# Fitting a helical minibinder to a charged surface of UreE

A surface that mixes charged and oily groups makes competing demands on a binder. Nonpolar side chains favor burial, while their charged neighbors give up water at a cost unless they find new partners. This site on the urease accessory protein UreE, from Rhodobacterales, poses that problem, with a glutamate, aromatic rings and a run of basic residues lying close together.

Target sequence: MTRLTATAYHDHAHAAPVGVLRLDYEGRFLRRKVVTLTDGRAVLVNLPRTTSLNHGGVLICEAGEIAVEAAPEPLLEVTARDLVRIAWHVGNRHTPCQIDGDRLLIQPDHVIREMLAKLGATLREIEEPFTPEGGAYGHGRTHGHSH

Starting binder, 63 residues: QTEFERNVRRLFRRLVRAGKNRRRVFREIYDAFEEAGDDERAEEFADIFEEAEEENEAAEAAQ

The predicted pose of the binder on its target:
Amino acid sequence: MTRLTATAYHDHAHAAPVGVLRLDYEGRFLRRKVVTLTDGRAVLVNLPRTTSLNHGGVLICEAGEIAVEAAPEPLLEVTARDLVRIAWHVGNRHTPCQIDGDRLLIQPDHVIREMLAKLGATLREIEEPFTPEGGAYGHGRTHGHSH
Amino acid sequence: QTEFERNVRRLFRRLVRAGKNRRRVFREIYDAFEEAGDDERAEEFADIFEEAEEENEAAEAAQ
């Protein structure tokens, strides 16, 4: 019986971690799942509700805090003369977007790629960690208005 | 299986067949329920999805 159980998530670390969980963006959105730490230990994640596990946050298990890290994943790097206008268009479509100085990072998407190219953006395929901008309250994802 | 479970499995499978990433499809469907204010259906779908993924991972490991 060596499987750890994590029943809580905090956005900030409070102690040195006892392990590291490294997942891509979509893999960091879960409620109940057995995951594998970088050292091979299995952890049952069992949260009260489906939660975004942000890079730099922690899962709380019996042994302490498990650090959450964003794994490198395929992305599109977006550059443009008027990057602010491009970012506005990306946000208007509710696409998760990382604002990284003079570039944006988005997940690969054929439709968004064509739209941004028509708007004059240059897109390059890269492999990096993805930590998109949070919504109005810092939840780490973007979605349309309800009500 | 309930009618809800049957319907969400059908939708999920159709979107994955269209070439979309499985976990991205999960997030898209989950967000749609949450946006509609139906948190109970969102979490029910999350349970269905994770059970299906466990089965898929077990089948791949047996190859």

All structures here are computed models of binder and target, and the outcomes are predictions drawn from them, not measurements. Each round alters the parent sequence, meaning the best design so far, and is judged against it.

At the start, the binder's second helix faces target Y25, E26 and F29, and forms salt bridges with target R49 and R141. Its third helix pairs glutamates with target R31 and K33.

## Round 1: R23->Y and R27->V

If R23->Y and R27->V are applied, binding is predicted to go down. In the parent's second helix, R23 hydrogen-bonds to the backbone of target E26 and F29, while R27 hydrogen-bonds to target Y25, pairs with E26 and lies against F29. The variant has no reliable placement on the target. Losing these polar links is a plausible cause, but neither change can be singled out.

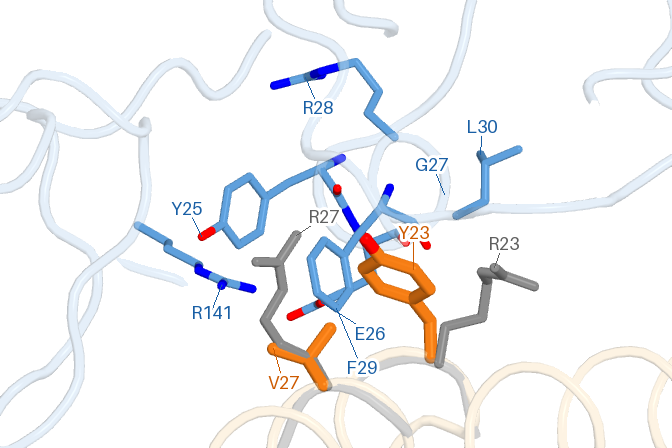
R23->Y and R27->V overlaid on the parent's pose near target Y25, E26 and F29, with old side chains gray, new ones orange and target residues blue. Each close-up shows one of several predicted models, with close polar atoms joined by dashes; the text counts only contacts that most of the models share.

## Round 2: R24->S and R27->V

Following R24->S and R27->V, the target is expected to be bound less well than by the parent sequence. Binder R24, also on the second helix, rests against target E26 and hydrogen-bonds to the backbone of target P108. Both replacements sacrifice reach and positive charge, which may explain why no convincing complex emerges.

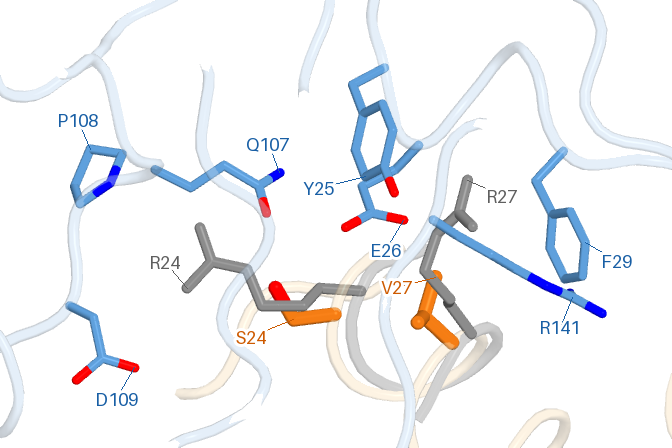
R24->S and R27->V overlaid on the parent's pose, with target Y25, E26, F29 and P108.

## Round 3: R24->K

There is reason to expect that R24->K weakens binding. Lysine keeps the charge beside target E26 but lacks arginine's broad, hydrogen-bonding guanidinium group. The link to target P108 may suffer, although the variant's position is too uncertain to tell.

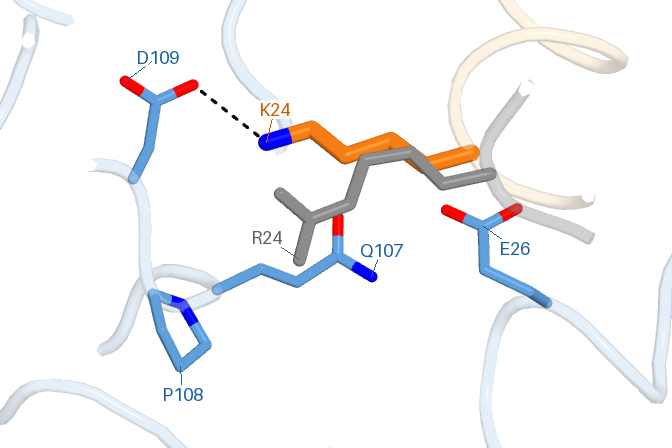
R24->K beside target E26, Q107, P108 and D109.

## Round 4: R24->D

The change R24->D is predicted to destabilize binding. It puts a short acid where arginine meets target E26, and the model finds no dependable arrangement. Repulsion may contribute, but lysine also does poorly, so charge alone cannot explain this position.

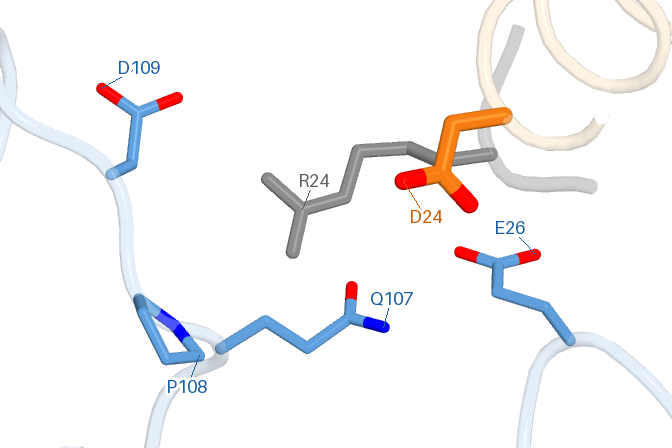
R24->D overlaid on the parent's pose, with target E26, P108 and D109.

## Round 5: R27->N

R27->N is a predicted regression from the parent sequence. Asparagine can form hydrogen bonds, but it is neutral and probably too short to span target Y25, E26 and F29 as arginine does. Its own contacts cannot be assigned with confidence.

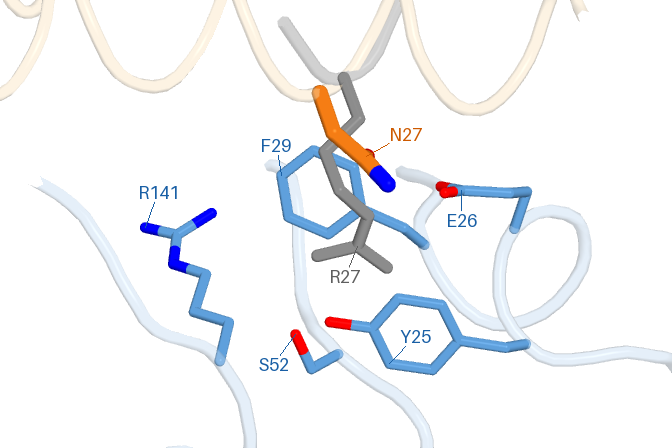
R27->N overlaid on the parent's pose, with target Y25, E26 and F29.

## Round 6: R27->E

For R27->E, the computed result is a loss of binding relative to the parent. An acid replaces the salt-bridge partner of target E26, and the binding geometry becomes uncertain. Together with the asparagine result, this suggests a need for arginine's reach, its charge, or both.

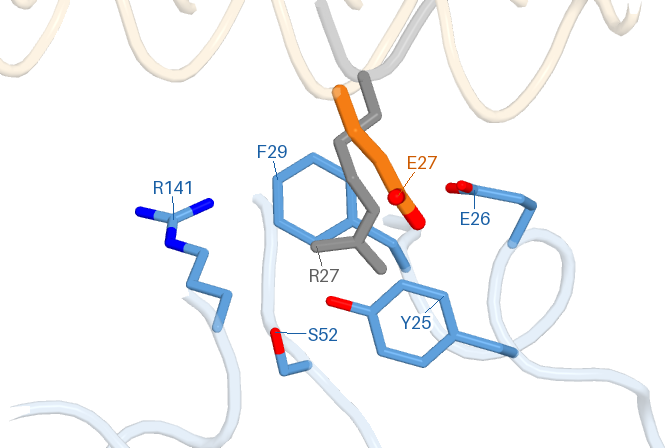
R27->E overlaid on the parent's pose, with target Y25, E26, F29 and R141.

## Round 7: R23->H

If R23->H is applied, predicted binding falls. Histidine is shorter and mostly uncharged, so it may miss the backbone of target E26 and F29 that arginine reaches. No trustworthy complex is available to check this, and the starting design remains the parent.

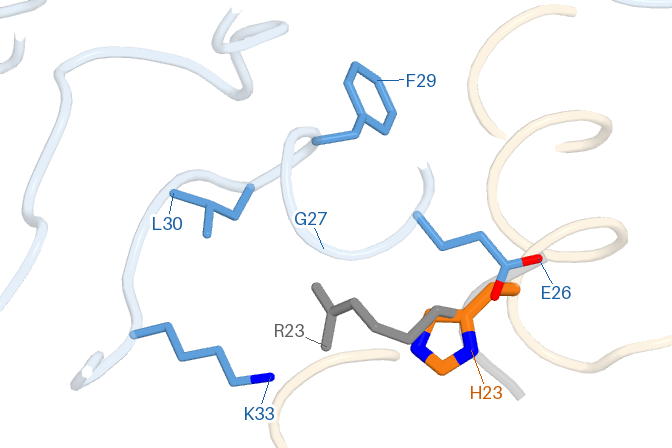
R23->H near target E26, F29 and K33.

## Round 8: R24->K and D31->F

Following R24->K and D31->F, the target is predicted to be bound far better than by the parent. Binder K24 still rests against target E26 but lacks the bond to P108. Further along the second helix, position 31 trades a salt bridge with target R141 for packing against target F29.

Elsewhere, binder F26 now meets target T50, and binder E50 touches target L30 and hydrogen-bonds to the backbone of target R31. Binder R23 and R27 lose their backbone bonds to target E26 and Y25, respectively.

Because R24->K alone is unfavorable, the comparison points to D31->F, at least with lysine present. A nonpolar residue may suit the neighborhood of target F29 better than an acid does. Both changes are carried forward.

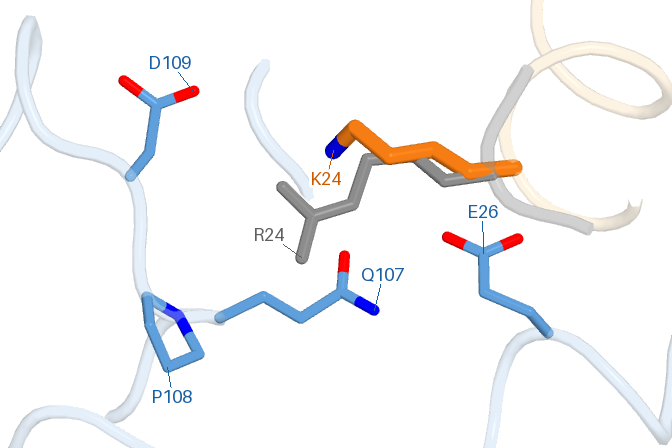
R24->K with target E26, Q107, P108 and D109.

## Round 9: R27->Y and E34->Q

There is reason to expect that R27->Y and E34->Q make binding much weaker. In the parent's second helix, R27 covers target Y25 and F29 and pairs with E26, while E34 packs against target R141 and forms a salt bridge with it. Neutral replacements cannot preserve these ion pairs, but the variant has no reliable placement, and each change's share is unknown.

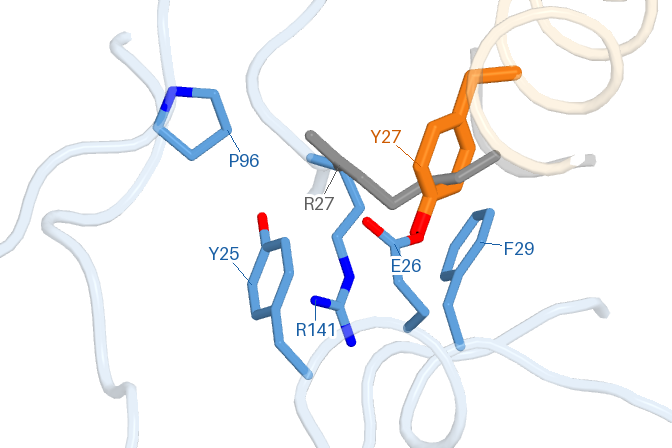
R27->Y near target Y25, E26, F29 and R141.

## Round 10: R23->T

The change R23->T is predicted to be strongly destabilizing for binding. Binder R23 lies against target E26 and hydrogen-bonds to the backbone of F29, whereas the threonine variant yields no credible complex. As with histidine, lost reach may outweigh any relief from having less positive charge near target K33.

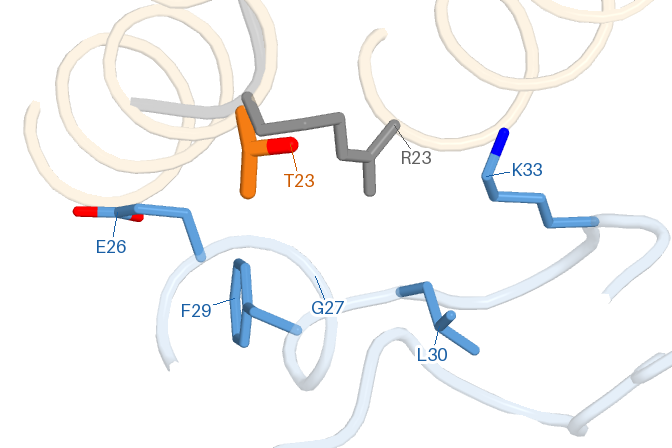
R23->T overlaid on the parent's pose, with target E26, F29 and K33.

## Round 11: N56->Y

N56->Y is a large predicted improvement on the parent sequence. Neither residue at this third-helix position keeps a consistent contact with the target, so direct contacts do not explain the gain. Binder R23 newly touches target K33, and binder E53 forms a salt bridge with it, suggesting an indirect effect on how the helices sit. The change is kept.

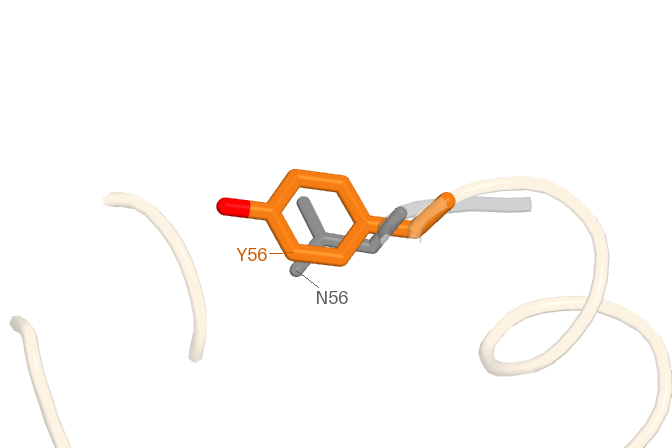
N56->Y, with no target residue near enough to draw.

## Round 12: E54->N

For E54->N, the computed result is a gain in binding over the parent. On the third helix, E54 only grazes target R32. N54 hydrogen-bonds to the backbone of target R32 and V34 and nestles against K33 and V34. An amide both donates and accepts hydrogen bonds, which probably suits this strand better than a carboxylate.

Binder D47 also gains a salt bridge with target R32. Target K33 picks up contact with binder E50, but loses its contact with binder R23 and its salt bridge with binder E53. This variant becomes the parent.

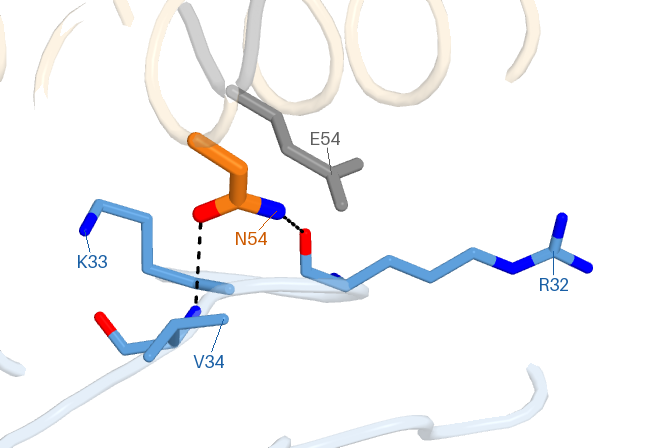
E54->N beside target R32, K33 and V34.

## Round 13: E50->V

If E50->V is applied, binding is predicted to drop sharply. Binder E50 lies against target L30, R32 and K33 and hydrogen-bonds to the backbone of R31 and R32. Valine's side chain cannot make such bonds and merely brushes target R32 and K33. Binder D47, E53 and N54 lose contacts too, suggesting that E50 anchors this stretch of the third helix.

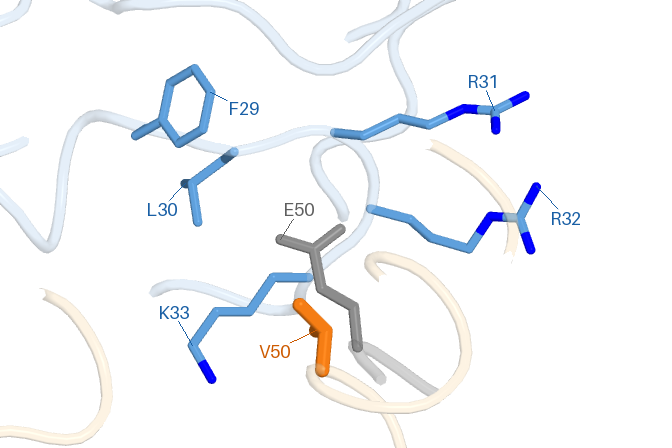
E50->V with target L30, R31, R32 and K33.

## Round 14: E53->K

Following E53->K, the target is expected to be bound far worse than by the parent. Binder E53 rests against target K33, so reversing its charge would bring like charges together. Repulsion is a reasonable inference, although the variant cannot be positioned reliably.

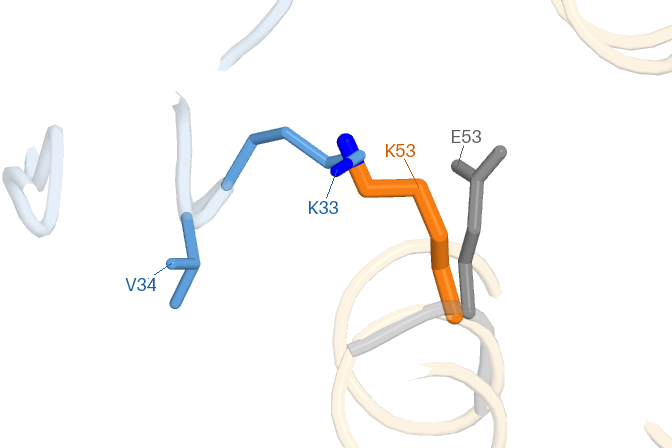
E53->K overlaid on the parent's pose, with target K33 and V34.

## Round 15: E53->D

There is reason to expect that E53->D leaves binding about the same. Aspartate keeps the contact with target K33, which gains binder R23 as a neighbor and loses binder E50. Charge appears to matter more than length here. The parent retains E53.

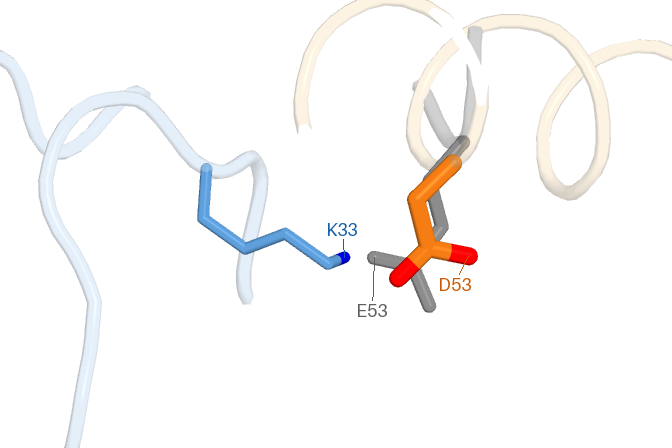
E53->D beside target K33.

## Round 16: F31->L

The change F31->L is predicted to be roughly neutral for binding. Binder F31 lies against target F29 and H143, whereas leucine only skims F29. The ring's packing therefore seems dispensable, and the gain in round 8 may owe more to replacing aspartate with a nonpolar residue. The parent retains F31.

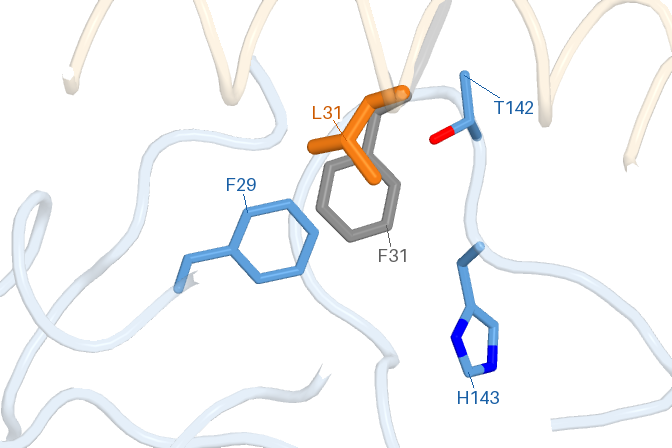
F31->L near target F29, T142 and H143.

## What this target wants from a binder

The best design carries R24->K, D31->F, E54->N and N56->Y. It has a confidently modeled interface and is predicted to bind far better than the start.

Final sequence: QTEFERNVRRLFRRLVRAGKNRRKVFREIYFAFEEAGDDERAEEFADIFEEAENEYEAAEAAQ

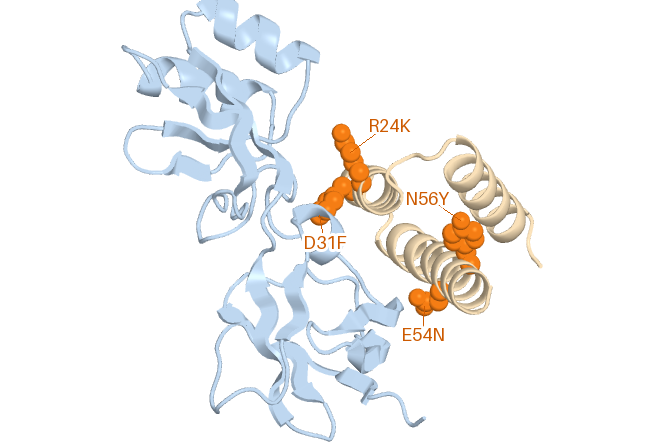
The whole final complex, with the target pale blue, the binder pale orange and side chains that differ from the start as orange spheres.

On the binder's second helix, the predictions favor arginines at 23 and 27, which reach the backbone of target F29 and the side chain of target Y25, respectively. They also favor a nonpolar residue at 31, where phenylalanine and leucine serve about equally. Binder F26 and Y30 cover target F29 and T50, although neither is varied. K24 is carried along with no evidence of a benefit of its own.

On the third helix, the predictions favor acids facing the target's basic stretch, combined with hydrogen bonds to its backbone. That means glutamate at 50, either acid at 53 and asparagine at 54. Binder E43, D47 and E57 add salt bridges whose importance is untested, and tyrosine at 56 appears to help indirectly.

The predictions argue against replacing binder R23 or R27, putting a short nonpolar side chain at 50, or placing a positive charge at 53 beside target K33.